# Design review: a nanobody against phosphoenolpyruvate--glycerone phosphotransferase

The target was phosphoenolpyruvate--glycerone phosphotransferase from Streptococcus.

Target sequence: MQIAEAKKWMTLFHEKIQAQQAFLSDLDTPIGDGDHGGNMARGMQAVVAELERQDFDSAADLFKMVAMQLLSKVGGASGPLYGSAFLGLSQNIEGHGLEQALTAALTAIQKRGQAQLGDKTMVDVWVPVLATLQAGSLTAQQIADYVEATKDLQAKKGRASYVGERSVGHVDPGSASSGLLFEAMLEAEVVPCQK

Starting nanobody, numbered sequentially along the chain: DVQLVESGGGLVQPGGSLRLSCAASGFTFNIEYMGWFRQAPGKEREFIGAISLAPGRTFYAVSVKGRFTISRDNSKNTLYLQMNSLRPEDTAVYYCAAFRKIEPLEIFTGYWGQGTLVTVSS

Modelled complex:
Amino acid sequence: MQIAEAKKWMTLFHEKIQAQQAFLSDLDTPIGDGDHGGNMARGMQAVVAELERQDFDSAADLFKMVAMQLLSKVGGASGPLYGSAFLGLSQNIEGHGLEQALTAALTAIQKRGQAQLGDKTMVDVWVPVLATLQAGSLTAQQIADYVEATKDLQAKKGRASYVGERSVGHVDPGSASSGLLFEAMLEAEVVPCQK
Amino acid sequence: DVQLVESGGGLVQPGGSLRLSCAASGFTFNIEYMGWFRQAPGKEREFIGAISLAPGRTFYAVSVKGRFTISRDNSKNTLYLQMNSLRPEDTAVYYCAAFRKIEPLEIFTGYWGQGTLVTVSS
């Protein structure tokens, strides 16, 4: 992955988070503490500020910076989860291409959060997105559909699990923010390496 | 390597039911997820749903939720797709997929079957 492609992706992700900040916090209100949008916006603002302050030698170094900013600036469970994801990307993007590096990021998320498919977490968007990339091409509509499908799940992990079956009927905010990450990936025209 | 063989496709009337099977063989160690995709004529492959192998939780696409059920028989390394209340728009080639973790890098690699045709028509 070229540094310019990685910068474009993170910049677009930041723009989507900023534009959707209130929506993400609204999703977080019924099943969390209503601050997911604010947390993600603070984290991605720190990322973009660092992109403006310094140059990077590789996409791996850029994603390591992203991981560090999200770990330090994003509150709640989302900071460690997104931080672990971008650290997994950093460690694998130079050796394996984007599709494979994203699967390592998913593994890192699952280890950190101890979440599995069906638990109503960001894993429920990451798994079908990465499977669809390996199956062929991914579309923005597919991402939106995967995010919407989390509405019917009962939360088994995180703060949302404390409301039990009342979490059903609400889209998972971590899944929604991950949807924006993958939508930004499509718009950055970051082509997954198959070979 | 993992080999996947789908079966159970065929012609069925609208409102009918069909059960697909996917037999996994070969090197099936470290499979973390299995799932179903479909491809209608002229369309992209569509994710239908997946199952984690432990503890066996499922996730379904909105288009099939409530009508389709994924299950697995660990003793036979077989994945199933029960399709109920079938509609003409469910007509597609159905593909089984398995995602195996590659140690030590903890990267997932996908394996695909050849597909089985399901036709829903009067």

All structures and binding outcomes described here were computed predictions, not measurements.

## 1. I102D, E106A and I107R

Mutating CDR3 with I102D, E106A and I107R gave a better predicted binder, which became the parent. Binder E106 had contacted target T107 and formed a salt bridge with K111, whereas alanine rested against target A104. R107 kept isoleucine's contact with target Q100 but not H96, and position 102 had no stable partner either way. Binder K101 gained a hydrogen bond to target Q110. No single mutation could be credited.

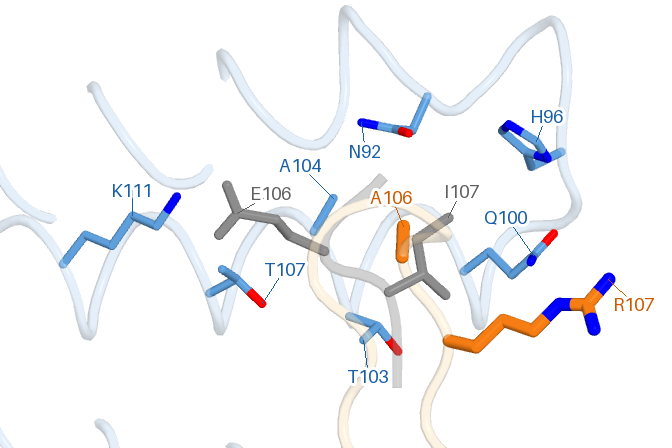
E106A and I107R, with old side chains gray, new ones orange and target residues, including Q100, A104 and K111, blue. These views use one predicted model apiece and draw its polar contacts as dashes; the text counts only contacts that most of the models share.

## 2. L105Y and G110V

Together, L105Y and G110V were expected to hurt severely, and both were dropped. In the parent, these CDR3 positions made backbone hydrogen bonds to target Q100 and Q134, respectively. The candidate could not be placed reliably, leaving the cause unclear.

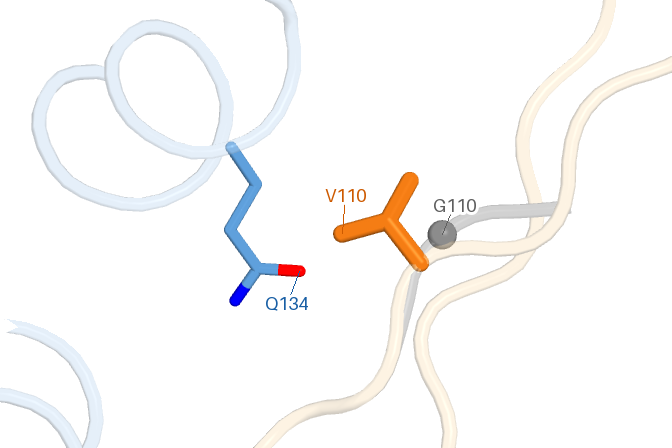
G110V beside target Q134.

## 3. G56D and G110V

Pairing G56D with G110V left predicted binding about the same, so the parent stayed. Position 56 in CDR2 had no lasting contact before or after. Valine kept the backbone hydrogen bond to target Q134 and added packing against it, while other contacts came and went.

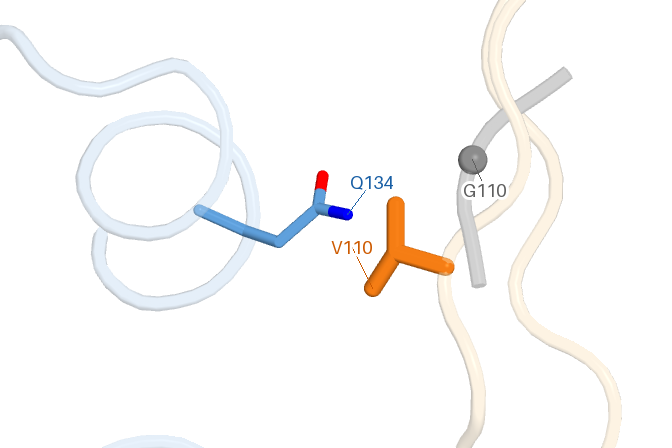
G110V with target Q134.

## 4. E32R, S52V, P55Y and F59Y

The predicted effect of E32R, S52V, P55Y and F59Y was strongly negative, and none was kept. Binder F59 had covered a largely hydrophobic target patch including L117, P128, Y146 and L153, while the other positions made little contact. An added hydroxyl might have suited that patch poorly, but without a dependable pose or separate tests this remained a guess.

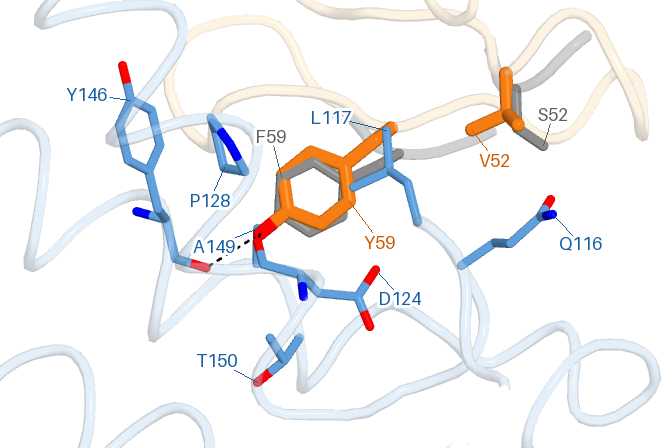
F59Y and S52V near target Q116, L117, P128 and Y146.

## 5. F99I

F99I alone made a far poorer predicted binder and was rejected. This CDR3 phenylalanine had lain against target A131, and the isoleucine candidate found no convincing pose. A flat ring probably covered the small helical alanine better than a shorter, branched side chain could.

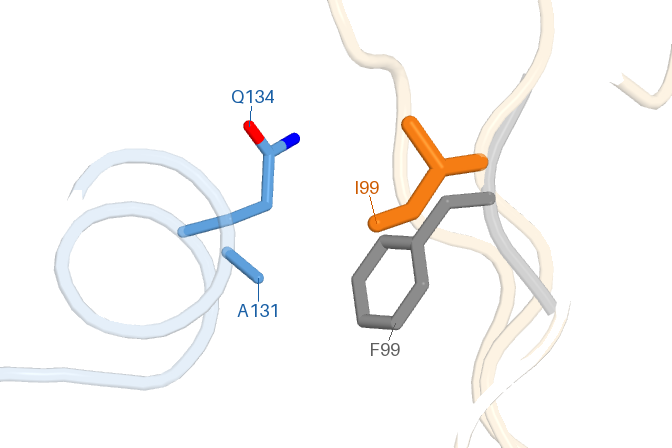
F99I near target A131 and Q134.

## 6. A50W, S52V, F99I and A106V

Combining A50W, S52V, F99I and A106V was expected to hurt greatly, and the parent was retained. Binder A50 and S52 had grazed target L117, while binder A106 sat against target A104. No reliable complex emerged. F99I could have accounted for the loss by itself, so little was learned about its companions.

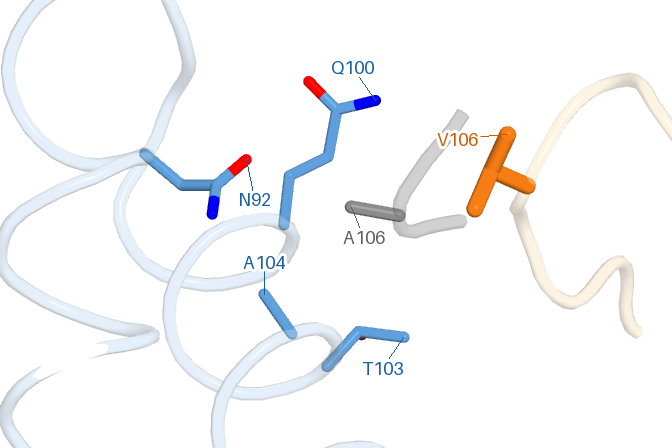
A106V laid onto the parent's pose, near target Q100, T103 and A104.

## 7. Y33A, S52G and F59S

With Y33A, S52G and F59S, the candidate was a much poorer predicted binder and was discarded. Binder Y33 had hydrogen-bonded to target Q110 and lain against L117 and V127. Removing its ring along with that of F59 probably stripped away much hydrophobic packing, although the new pose was too uncertain to confirm this.

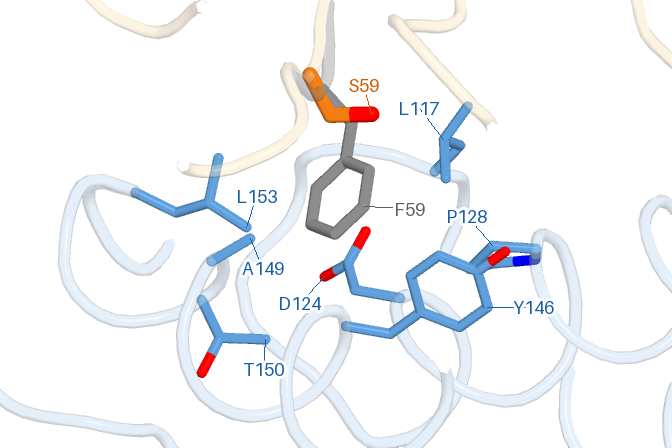
F59S laid onto the parent's pose, among target L117, P128, Y146 and L153.

## 8. A54K

A54K had an essentially neutral predicted effect and was not adopted. Alanine and lysine alike only brushed target Q116, suggesting that this CDR2 side chain contributed little.

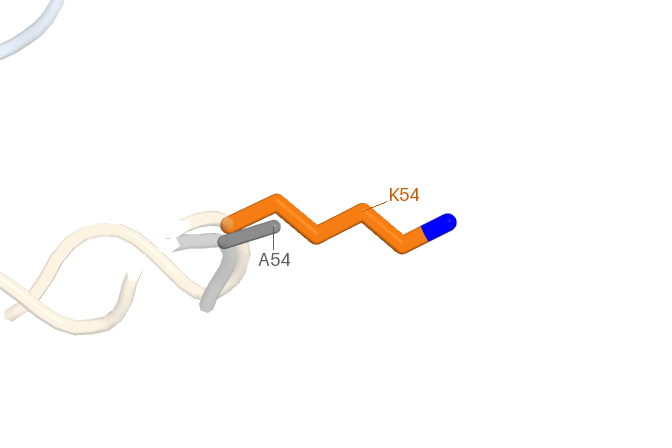
A54K, with no target residue close enough to draw.

## 9. F99I and A106P

For F99I with A106P, the predicted effect was sharply negative, and the parent stood. Isoleucine scarcely reached target A131, consistent with a need for the ring. Proline traded packing on target A104 for glancing contacts nearby, and binder E103 lost its salt bridge to target K111. Proline's share of the damage was unresolved.

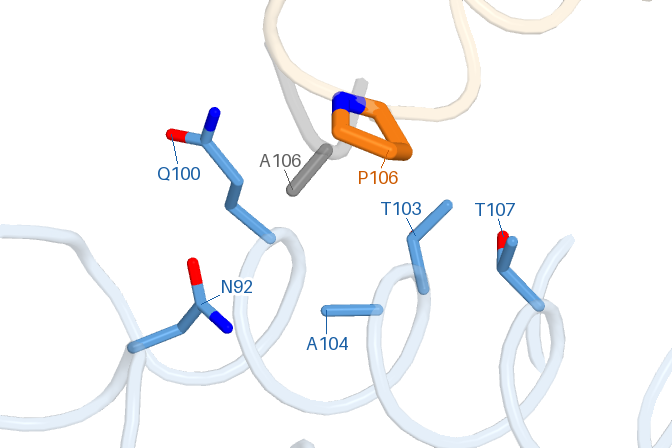
A106P near target Q100, T103, A104 and T107.

## 10. A54T, F59K, L105Y and R107S

A54T, F59K, L105Y and R107S produced a far poorer predicted binder, which was set aside. In the parent, binder positions 105 and 107 had contacted target Q100. Putting a charge on the hydrophobic patch beneath binder F59 was a plausible cause, but the mutations came together and yielded no trustworthy pose.

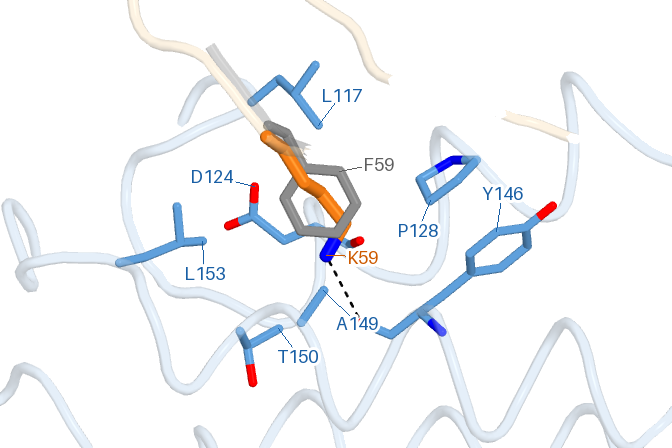
F59K among target L117, D124, P128 and Y146.

## 11. G56D and K101I

G56D and K101I were jointly expected to help, and both entered the parent. Binder K101 had packed against target T103 and hydrogen-bonded to Q110; isoleucine only skimmed that helix. D56 came just within reach of target Q116, and CDR2 gained hydrogen bonds from S52 to target Q116 and L117, and from the P55 backbone to Q116. A better-seated CDR2 may have outweighed the lost lysine contacts.

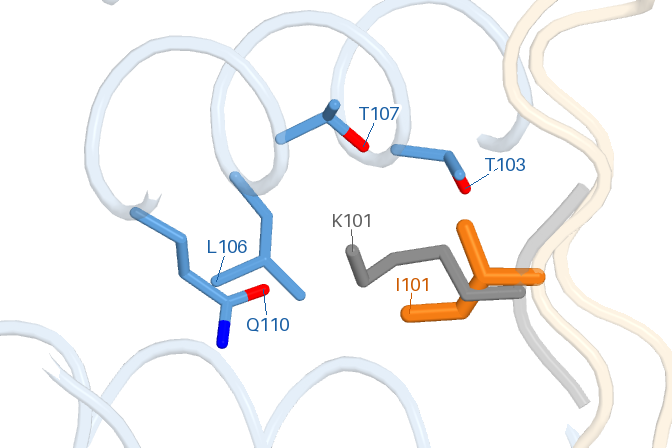
K101I beside target T103, L106, T107 and Q110.

## 12. G110V

On its own, G110V had a positive predicted effect and was carried forward. Glycine's backbone hydrogen bond to target Q134 gave way to valine packing against that residue. In CDR1, E32 gained a hydrogen bond to target Q110, and Y33 one to the backbone of target L117. Given candidates 2 and 3, the benefit of the added bulk apparently depended on the surrounding sequence.

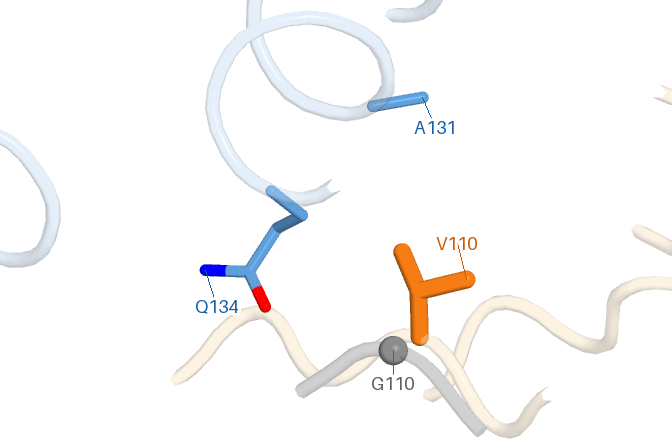
G110V near target A131 and Q134.

## 13. Y33H, T58H and A106Q

The set Y33H, T58H and A106Q was expected to hurt badly and was not retained. Binder H33 still engaged target L117 but lacked tyrosine's hydrogen bond to Q110 and packing against Q116 and V127. Positions 58 and 106 kept their partners, making the shorter ring at 33 the likeliest cause.

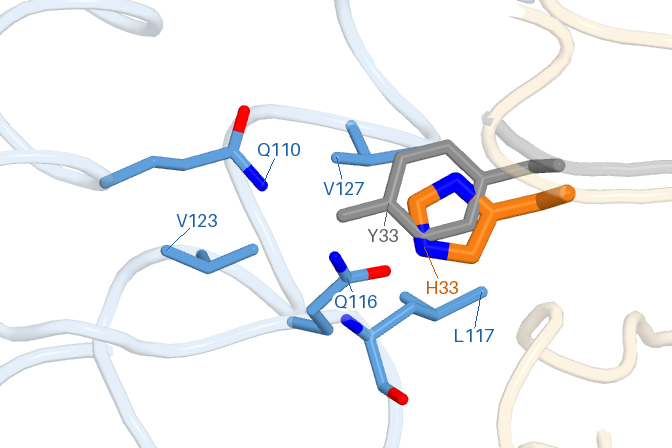
Y33H among target Q110, Q116, L117 and V127.

## 14. F29S, R100D, P104R and L105Y

Introducing F29S, R100D, P104R and L105Y yielded a better predicted binder, the next parent. Binder positions 29, 100 and 104 had no persistent target contact before or after. Position 105 went from grazing target Q100 to a backbone hydrogen bond with it, something leucine had also managed earlier. The contacts did not clearly explain the gain.

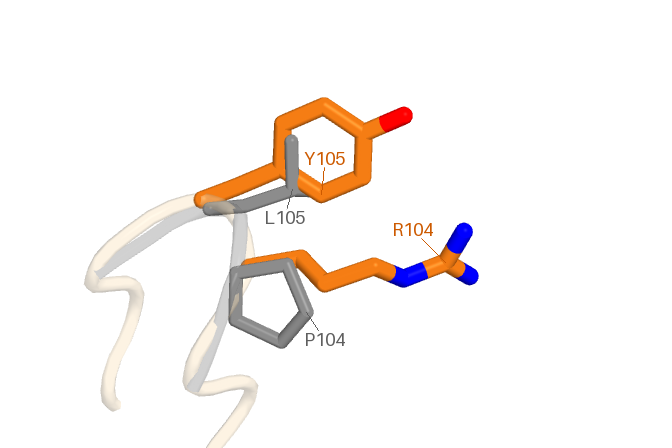
L105Y and P104R, with no target residue near enough to show.

## 15. L53Q and Y105L

L53Q and the reversion Y105L were expected to make little difference, and the parent was unchanged. Binder position 53 lost a faint contact with target Q116. Leucine preserved the backbone hydrogen bond to target Q100, suggesting that tyrosine was not essential.

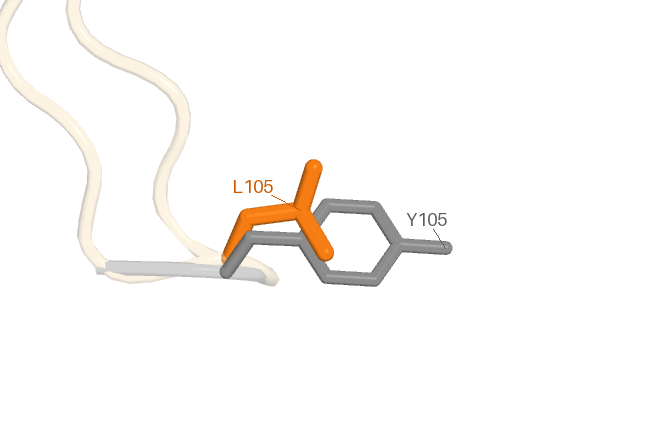
Y105L, with no target residue within drawing distance.

## 16. I101F and E103T

The predicted effect of I101F with E103T was heavily negative, so neither was kept. Phenylalanine packed against target L106, which isoleucine had only skimmed. Binder T103 still touched target T107 but could not replace glutamate's salt bridge to K111, and binder E44 lost its hydrogen bonds to target S137. Either the missing charge or the added bulk could have been responsible.

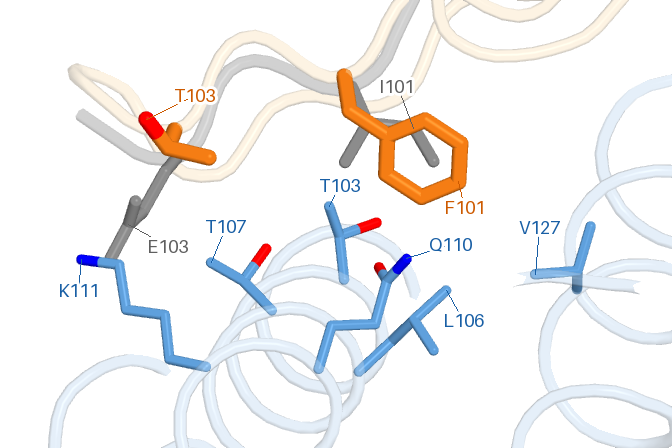
I101F and E103T beside target L106, T107, Q110 and K111.

## 17. Y33L and P55S

Y33L with P55S made a much poorer predicted binder and was rejected. Leucine retained packing on target L117 and V127, but the hydrogen bonds to Q110 and the L117 backbone disappeared. Binder position 55 also lost its backbone hydrogen bond to target Q116. Hydrophobic contact alone seemed insufficient at 33, though that mutation was not isolated.

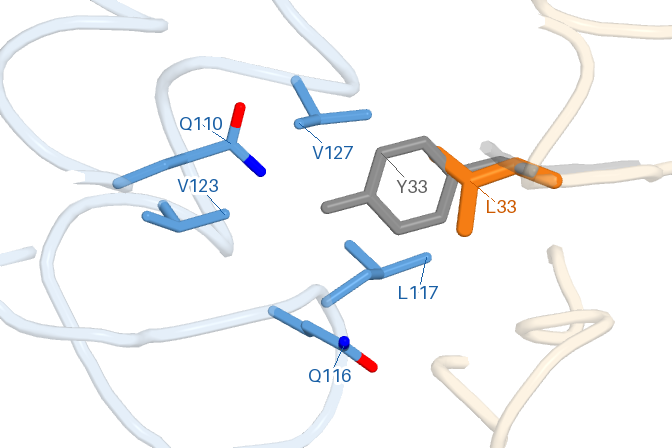
Y33L among target Q110, Q116, L117 and V127.

## The resulting design

Candidate 14 was the best overall and a far better predicted binder than the start. It carried F29S, G56D, R100D, K101I, I102D, P104R, L105Y, E106A, I107R and G110V.

Final sequence: DVQLVESGGGLVQPGGSLRLSCAASGFTSNIEYMGWFRQAPGKEREFIGAISLAPDRTFYAVSVKGRFTISRDNSKNTLYLQMNSLRPEDTAVYYCAAFDIDERYARFTVYWGQGTLVTVSS

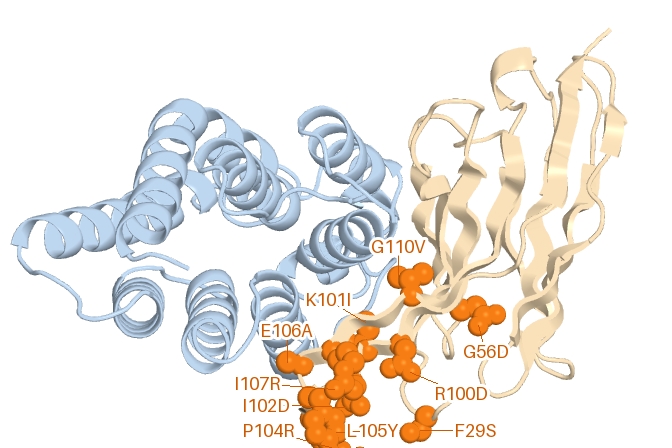
The whole final complex, with the target pale blue, the binder pale orange and side chains that differ from the start as orange spheres.

## What this target wanted

The predictions favored aromatic anchors on the binder: F99 over target V127 and A131, F59 on the patch around target P128 and Y146, and Y33, which combined packing with hydrogen bonds to target Q110 and L117. Of these, only F99 was tested alone.

In CDR3, they favored a compact hydrophobic valine at 110 against target A131 and Q134, with less direct support for a small alanine at 106 and an acidic E103 facing target K111. Binder F37, F47, F108 and W112 supplied further modelled packing, E44 hydrogen-bonded to target S137, and R57 paired with target D119, but none of these was varied.

The predictions argued against shrinking the aromatic anchors, adding polarity at 59, or combining a bulky 101 with an uncharged 103. Binder positions 53, 54 and 105 appeared more tolerant, although the outcome of tyrosine at 105 varied with its accompanying mutations.